# Nanobody designs against a tail assembly chaperone from Adonisia turfae

Target, possibly a single domain of the chaperone: MLLKYNPRKVQPAAQGVRYLDGVPIRPGINYDLSEGQIETIKAHPSLSRYEEWGAIEWVKGGGEVEAKPEAKSEADKLARLGALDDLTVDEAEKIVDVEHDVDLLQAWANRDKRVTLRNAINQRISEVQEGRA

Starting nanobody (both chains are numbered sequentially): QVQLQESGGGLVQAGGSLRLSCTASGRTEGLNLIGWFRQAPGKEREFVATVNWSRGITDYADSVKGRFTISRDNAKNTVYLQMNSLKPEDTAVYYCAATERLRPGSLLFRFYWGQGTQVTVSS

Structure prediction before any mutation:
């Protein structure tokens, strides 16, 4: 389940990013919240009020995720590290092709033994590093 | 959902061995990683070991590497943690944990936690 935030339904109406216990929620579907951040929001005492207003909705995921926020727990870090493990090479390459975190890309390349994917990751690392030059 | 049930904890002398089991039930087709975390009194929960469902890739915390072995029995939806050469500092509640990919091809995961099983290593 993903969090959808509509600040215009807050009472009184709001705009832009809202912070709940330090977790940022953005207008629209929040693709980049970690499991720990979701649990923090679910435990927030005001959540039921936001839900009653229709300002926060829980929706099933759709579309692609641009970037994952920095992980805040050991479990979140491991999920990011293992994120390509259960994907086909084609699926994993789509994720690799939009990733900009060179350290994460290198960790994926170190972890995965599929030669075709490792080559694509190494090419992506070069692209990211050259784009900064 | 997914439910995780641990077993195999107990009291053991230093240098001894234990084998923990974690059985996953429910809708397990989306699971990515399954493994073990532990929490000693007064400490934060820490990573111990994981194995990947589809590719069998394993990871271990440095503190247990060479002493603990994680394995998976695909037919039983069960992972095992073989703990050898146990030390008093391995005393903790051991939690089974699993991740589920929320959408195909995404980086969004749900976490499931077991209830924990106590491991006590006496000197």
């Amino acid at each position: 389940m993903l969090l959808k935030y509509n600040p215009r339904k807050v009472q009184p109406a709001a705009q832009g990013v809202r912070y709940l216990d330090g977790v940022p929620i953005r207008p629209g579907i929040n693709y980049d919240l970690s499991e720990g951040q979701i649990e923090t929001i679910k435990a927030h005492p005001s959540l039921s009020r936001y839900e009653e207003w229709g300002a926060i909705e829980w929706v099933k995921g759709g579309g692609e995720v641009e970037a994952k926020p920095e992980a805040k727990s050991e479990a979140d870090k491991l999920a990011r590290l293992g994120a390509l493990d259960d994907l086909t090479v084609d699926e994993a390459e789509k994720i690799v092709d939009v990733e900009h975190d060179v350290d994460l890309l290198q960790a994926w390349a170190n972890r995965d033994k599929r030669v075709t994917l490792r080559n694509a990751i190494n090419q992506r690392i070069s692209e990211v590093q050259e784009g900064r030059a | 959902q997914v439910q995780l049930q641990e077993s195999g904890g107990g009291l053991v002398q230093a240098g001894g061995s234990l084998r923990l089991s974690c059985t996953a039930s429910g809708r397990t087709e989306g699971l990515n990683l399954i493994g073990w975390f532990r929490q000693a009194p007064g400490k934060e929960r820490e990573f111990v070991a994981t194995v990947n469902w589809s590719r069998g890739i394993t990871d271990y915390a440095d503190s247990v590497k060479g002493r603990f072995t994680i394995s998976r029995d695909n037919a039983k939806n069960t992972v095992y943690l073989q703990m050898n050469s146990l030390k008093p500092e391995d005393t903790a509640v051991y939690y089974c944990a699993a991740t589920e990919r929320l959408r195909p091809g995404s980086l969004l995961f749900r976490f499931y936690w077991g209830q924990g099983t106590q491991v006590t290593v006496s000197s």

All structures and binding effects described here are computed predictions, not experimental findings.

## Design 1: L107H, L108D and R110Q

With L107H, L108D and R110Q in CDR3, the nanobody is likely a far better binder than the starting sequence. Binder L107 originally packs against target I95, while L108 and R110 make little contact. H107 retains I95, adds packing that includes target A83, and forms backbone hydrogen bonds with target D21 and G22. Binder D108 packs against target L20 and hydrogen-bonds to H44 and the D21 backbone, despite sharing D21's charge. Binder Q110 hydrogen-bonds to target R18 and the backbones of Q15 and V17.

The pose shifts, and binder R103 gains a salt bridge to target D21. The polar side chains plausibly help CDR3 settle along the target's R18–L20 strand, although no single change can be credited. This design becomes the current lead.

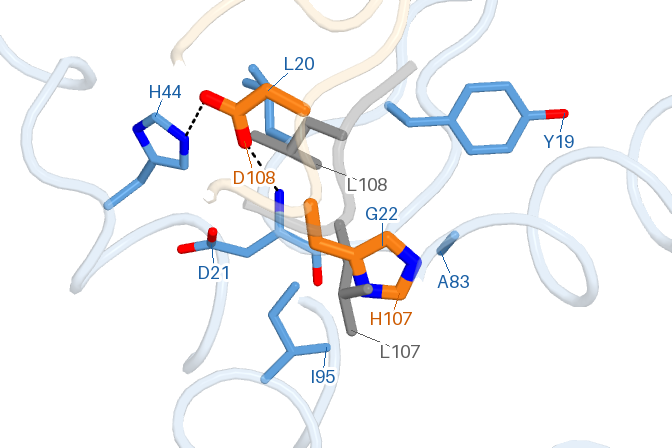
L107H and L108D near target L20, D21, G22, H44 and I95, with the old binder laid onto the new pose (old side chains gray, new ones orange, target residues blue). Dashes in these pictures mark polar contacts in a single prediction; the discussion ignores those that don't recur across predictions.

## Design 2: R55L, F109L and F111E

Together, R55L in CDR2 and F109L and F111E in CDR3 seem to hurt predicted binding severely. In the current lead, binder R55 hydrogen-bonds to the backbone of target D85, F109 packs against target Y19 and A83, and F111 rests on target A75 and A79. The variant has no reliable placement. Burying a glutamate against alanines could be costly, but the three effects cannot be separated. The changes are discarded.

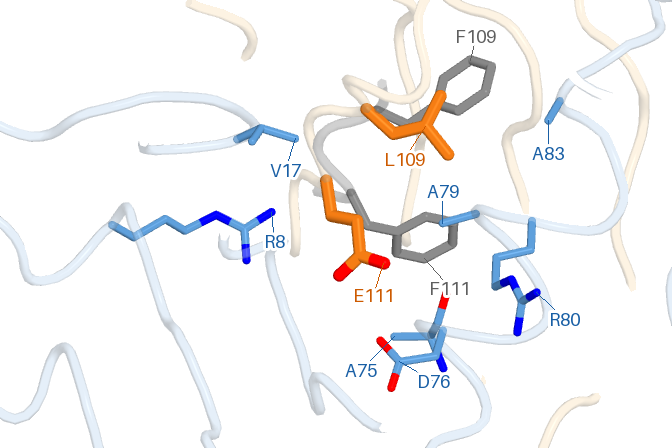
F111E and F109L near target V17, A75, A79 and A83.

## Design 3: F109T

F109T, applied to the current lead, is predicted to yield a looser binder. Threonine preserves the backbone pairing with target Y19 but loses the phenyl ring's packing against Y19 and A83. Nearby, binder H107 loses its backbone bond to target D21. The smaller, more polar side chain probably underfills this site, and F109 stays.

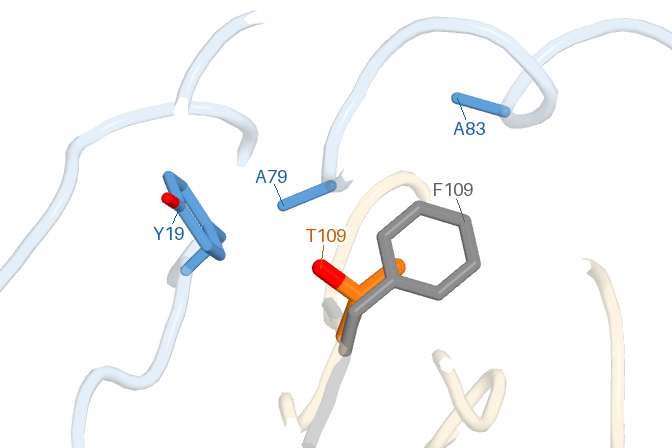
F109T beside target Y19, A79 and A83.

## Design 4: D108Y

Taken on its own, D108Y in CDR3 appears strongly to disfavor modelled binding. Binder D108 fits against target L20 and hydrogen-bonds to H44 and the D21 backbone, whereas the tyrosine variant cannot be positioned with confidence. Those bonds may depend on a compact carboxylate, so D108 is retained.

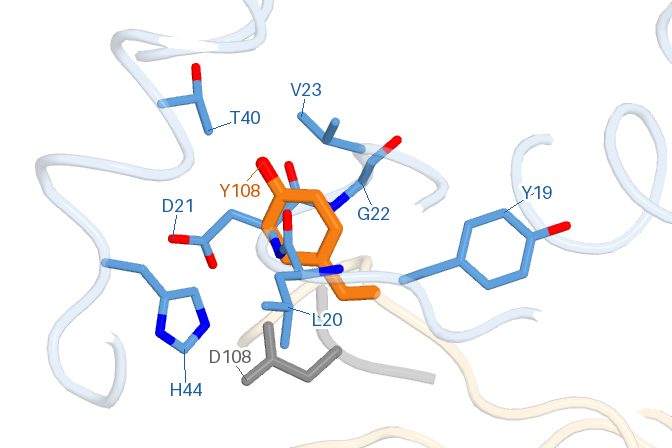
D108Y near target L20, D21 and H44, with the variant laid onto the earlier design's pose.

## Design 5: F109W

Once F109W is made, the predicted interaction with the target is undermined. Tryptophan keeps both the backbone bond and the packing with target Y19, but no longer packs against A83. Since threonine also loses A83, the site seems to reward phenylalanine's particular fit more than size alone. The current lead is unchanged.

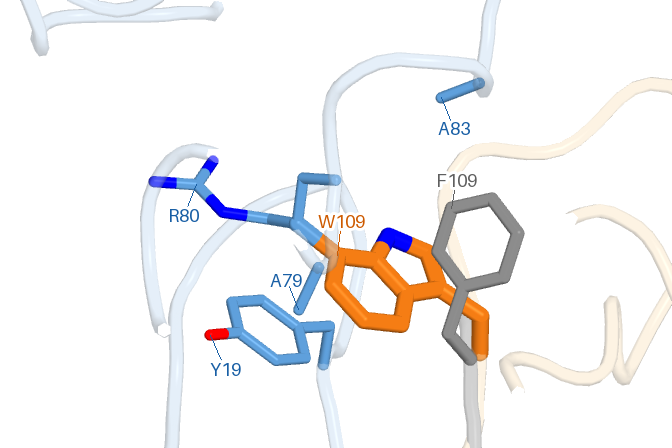
F109W beside target Y19, A79, R80 and A83.

## Design 6: T50V, S106Y and F109Y

Carrying T50V in CDR2 with S106Y and F109Y in CDR3, the binder is expected to attach much less firmly. V50 packs against target L78 as threonine does, and Y106, like serine, only grazes the target. Y109 keeps its backbone bond but loses packing against target Y19 and A83, while binder R101 loses contact with target A83 and L87. The added hydroxyl at 109 may suit this nonpolar site poorly, though its effect is not isolated. None of the changes is kept.

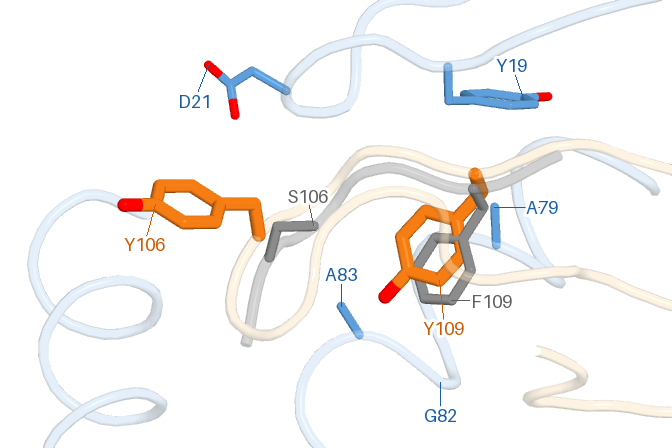
F109Y and S106Y near target Y19, D21, A79 and A83.

## Design 7: T99Y

T99Y in CDR3 gives what is likely a better binder than the current lead. Threonine packs only against target A79. Tyrosine reaches target Y19, A75, L78 and A79, and hydrogen-bonds to the A75 backbone. Its ring appears to fill the space between the target's strand and helix, outweighing losses elsewhere that include the salt bridge from binder R103 to target D21. This design becomes the current lead.

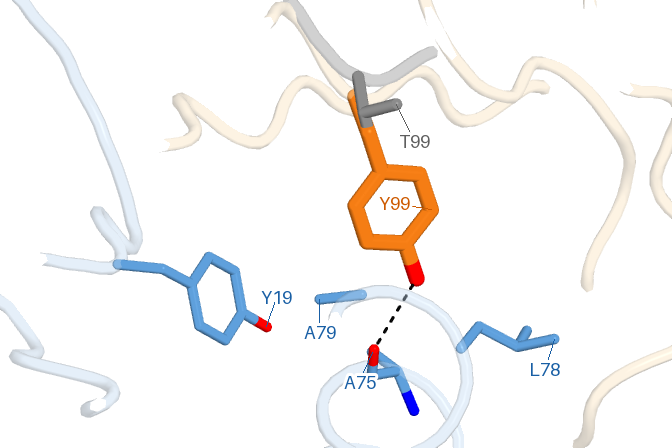
T99Y among target Y19, A75, L78 and A79.

## Design 8: H107S, D108Y and F109V

The CDR3 combination H107S, D108Y and F109V seems to hurt predicted binding greatly. The original residues engage target Y19 through G22, along with H44, A83 and I95, and without them no dependable complex emerges. D108Y is already damaging alone, so the result says little about the other two changes. All three are dropped.

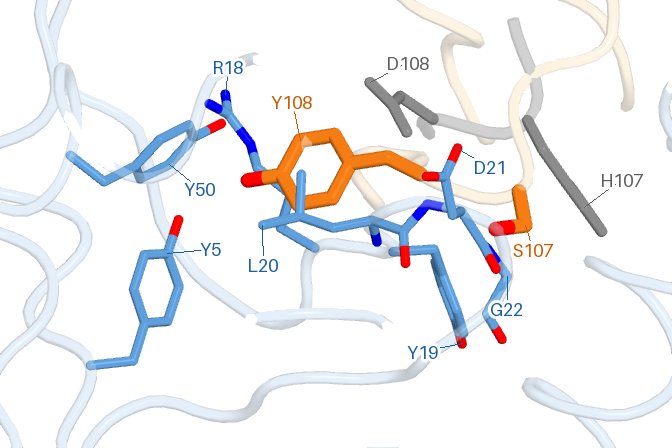
D108Y and H107S near target Y19, L20, D21 and G22, with the variant laid onto the earlier design's pose.

## Design 9: L33V, R55L and G105F

L33V in CDR1, R55L in CDR2 and G105F in CDR3 together yield a much looser binder in the model. Binder V33 contacts target G82 in place of L78. L55 packs against target D85 and D86, but gives up arginine's hydrogen bond to the D85 backbone and its salt bridge to D112. Binder F105 adds packing against target E91, while framework F47 loses target E74. Trading polar bonds for nonpolar contact with acidic residues may contribute to the decline. The current lead stands.

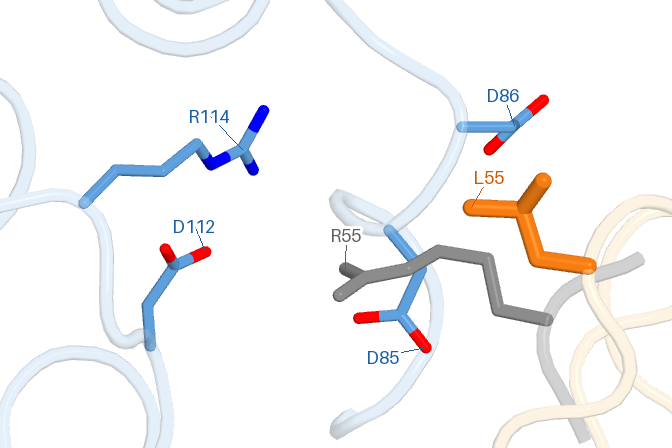
R55L near target D85, D86, D112 and R114.

## Design 10: W53R

By itself, W53R in CDR2 appears to disfavor predicted binding markedly. Neither side chain makes sustained contact with the target. Elsewhere, binder F111 loses its backbone bond to target V17 and binder F47 loses packing against target E74, while some packing on target A75 and A79 is gained. Direct contacts do not explain the result, and tryptophan may instead support the binder's loop conformation. W53 is retained.

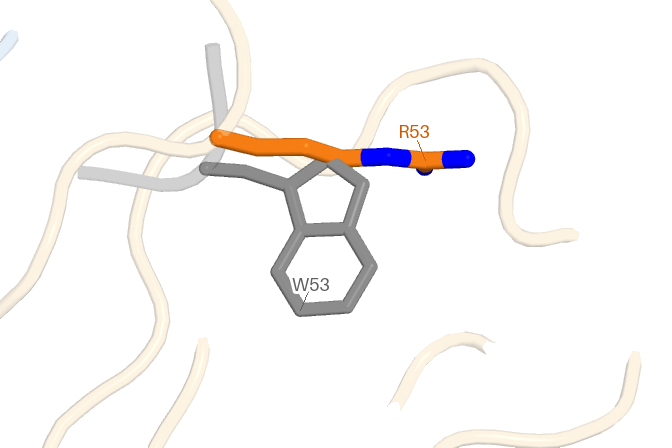
W53R, with no target residue close enough to be drawn.

## Design 11: R55G

Once R55G is made in CDR2, the modelled interaction is greatly undermined. Arginine packs against target D85, hydrogen-bonds to its backbone and forms a salt bridge with D112, whereas glycine makes no lasting contact. These interactions apparently outweigh any repulsion from nearby target R114, although glycine could also loosen the loop. R55 stays.

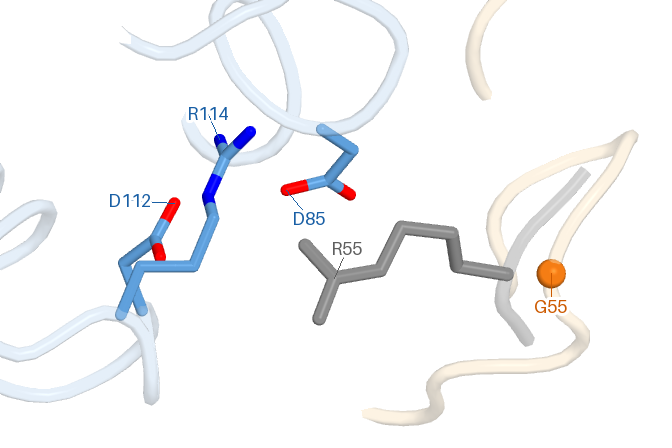
R55G near target D85, D112 and R114.

## Design 12: Y99L

Carrying Y99L, the binder is predicted to attach far less firmly. Leucine only brushes target L78 and A79, losing tyrosine's packing against Y19 and A75 and its bond to the A75 backbone. Together with the earlier threonine, this suggests that the position benefits from a long aromatic side chain with a hydrogen-bond donor. Y99 remains.

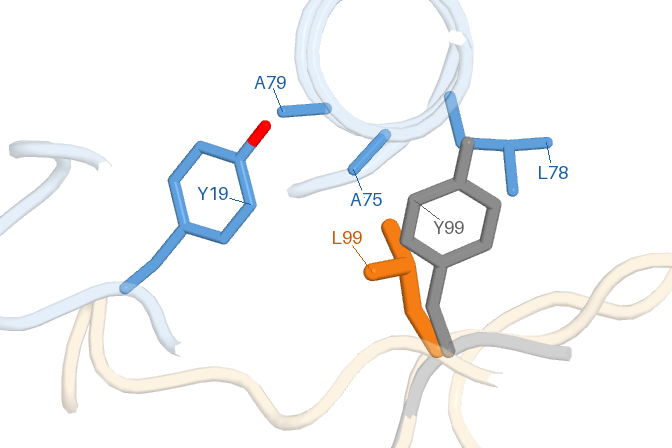
Y99L among target Y19, A75, L78 and A79.

## Design 13: L33S

With L33S in CDR1, the nanobody is likely a far poorer binder than the current lead. Leucine packs against target L78, while serine merely skims A79. Binder F47 loses target E74 and binder Y99 loses its bond to target A75, despite new contacts with target R80. Leucine's nonpolar bulk probably helps seat this helix, and it is kept.

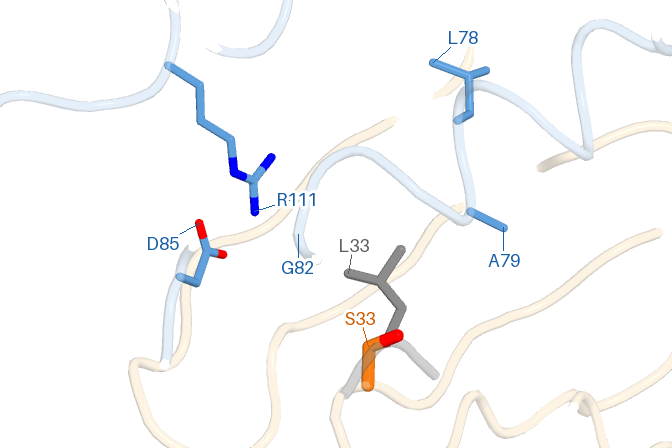
L33S near target L78, A79 and G82.

## Design 14: L102W

L102W in CDR3 seems to hurt modelled binding severely. Leucine packs against target R18, but the tryptophan variant has no trustworthy bound arrangement. The larger, rigid ring may crowd the strand or distort CDR3, though the cause remains uncertain. L102 is retained.

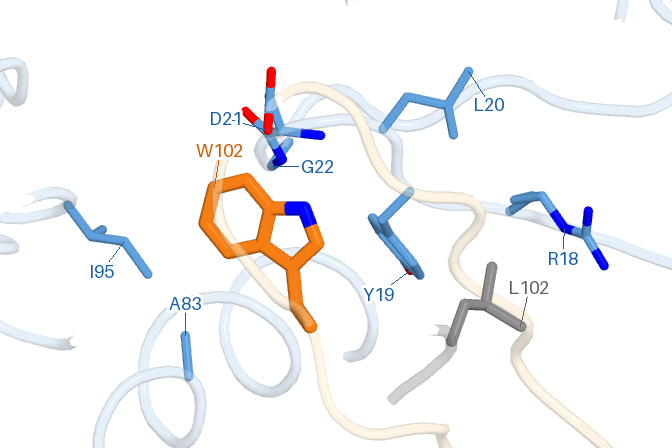
L102W near target R18, Y19 and L20, with the variant laid onto the earlier design's pose.

## Design 15: F111L

F111L, applied to CDR3 of the current lead, is predicted to yield a tighter binder. Leucine keeps the backbone hydrogen bond with target V17 but gives up phenylalanine's packing against V17 and A75. Binder N32 gains a hydrogen bond to target D86, but that bond also appears in poorer designs, so the contacts do not readily explain the gain. This design becomes the current lead.

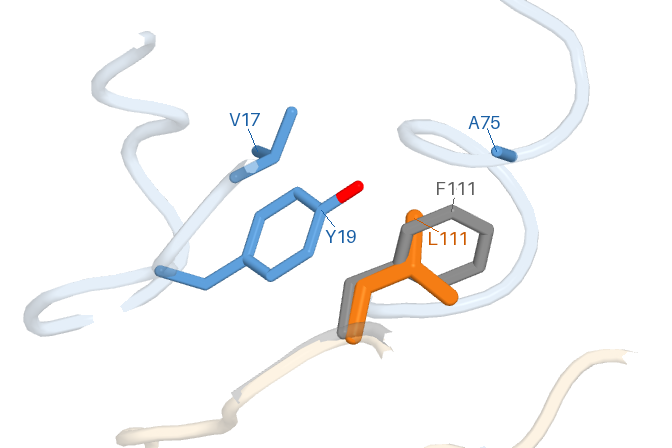
F111L beside target V17, Y19 and A75.

## Design 16: D108N

Taken on its own, D108N appears to disfavor predicted binding sharply. Asparagine is close to aspartate in size and removes the like-charge pairing with target D21, yet the complex can no longer be modelled confidently. Since tyrosine also fares badly, the carboxylate itself probably matters for the bonds to target H44 and the D21 backbone. D108 stays.

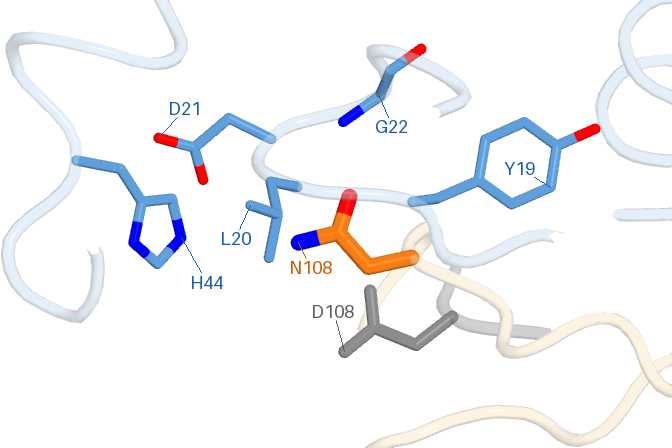
D108N near target L20, D21 and H44.

## Final design and target preferences

The best design overall is design 15, which carries T99Y, L107H, L108D, R110Q and F111L. Its interface is modelled with confidence, and it is predicted to bind far better than the starting nanobody.

Final sequence: QVQLQESGGGLVQAGGSLRLSCTASGRTEGLNLIGWFRQAPGKEREFVATVNWSRGITDYADSVKGRFTISRDNAKNTVYLQMNSLKPEDTAVYYCAAYERLRPGSHDFQLYWGQGTQVTVSS

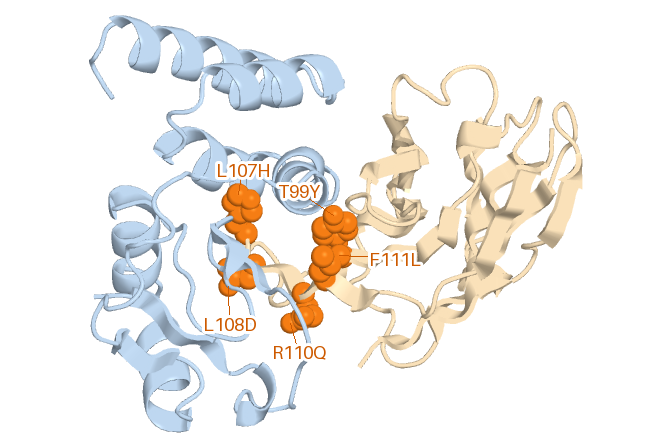
The final complex, with the target pale blue, the binder pale orange and side chains that differ from the start as orange spheres.

The predictions favor a CDR3 that runs along target V17 through G22, held by backbone hydrogen bonds from binder positions 107, 109 and 111. They favor aspartate at 108 facing target H44, phenylalanine at 109 against target Y19 and A83, and leucine over phenylalanine at 111. Binder H107 and Q110 fit this arrangement, although their individual benefits are not established.

Against the target helix around A75, L78 and A79, the predictions favor tyrosine at binder position 99 and leucine at 33, alongside the unchanged framework F37 and F47. Complementary charges complete the modelled interface, with binder R55, D59 and R101 pairing with target D112, R111 and D86, respectively.

The predictions argue against replacing binder D108, shrinking L33 or Y99, removing R55, enlarging L102, or exchanging F109 for threonine or tryptophan. They also favor keeping binder W53 over arginine, even though it makes no sustained contact with the target.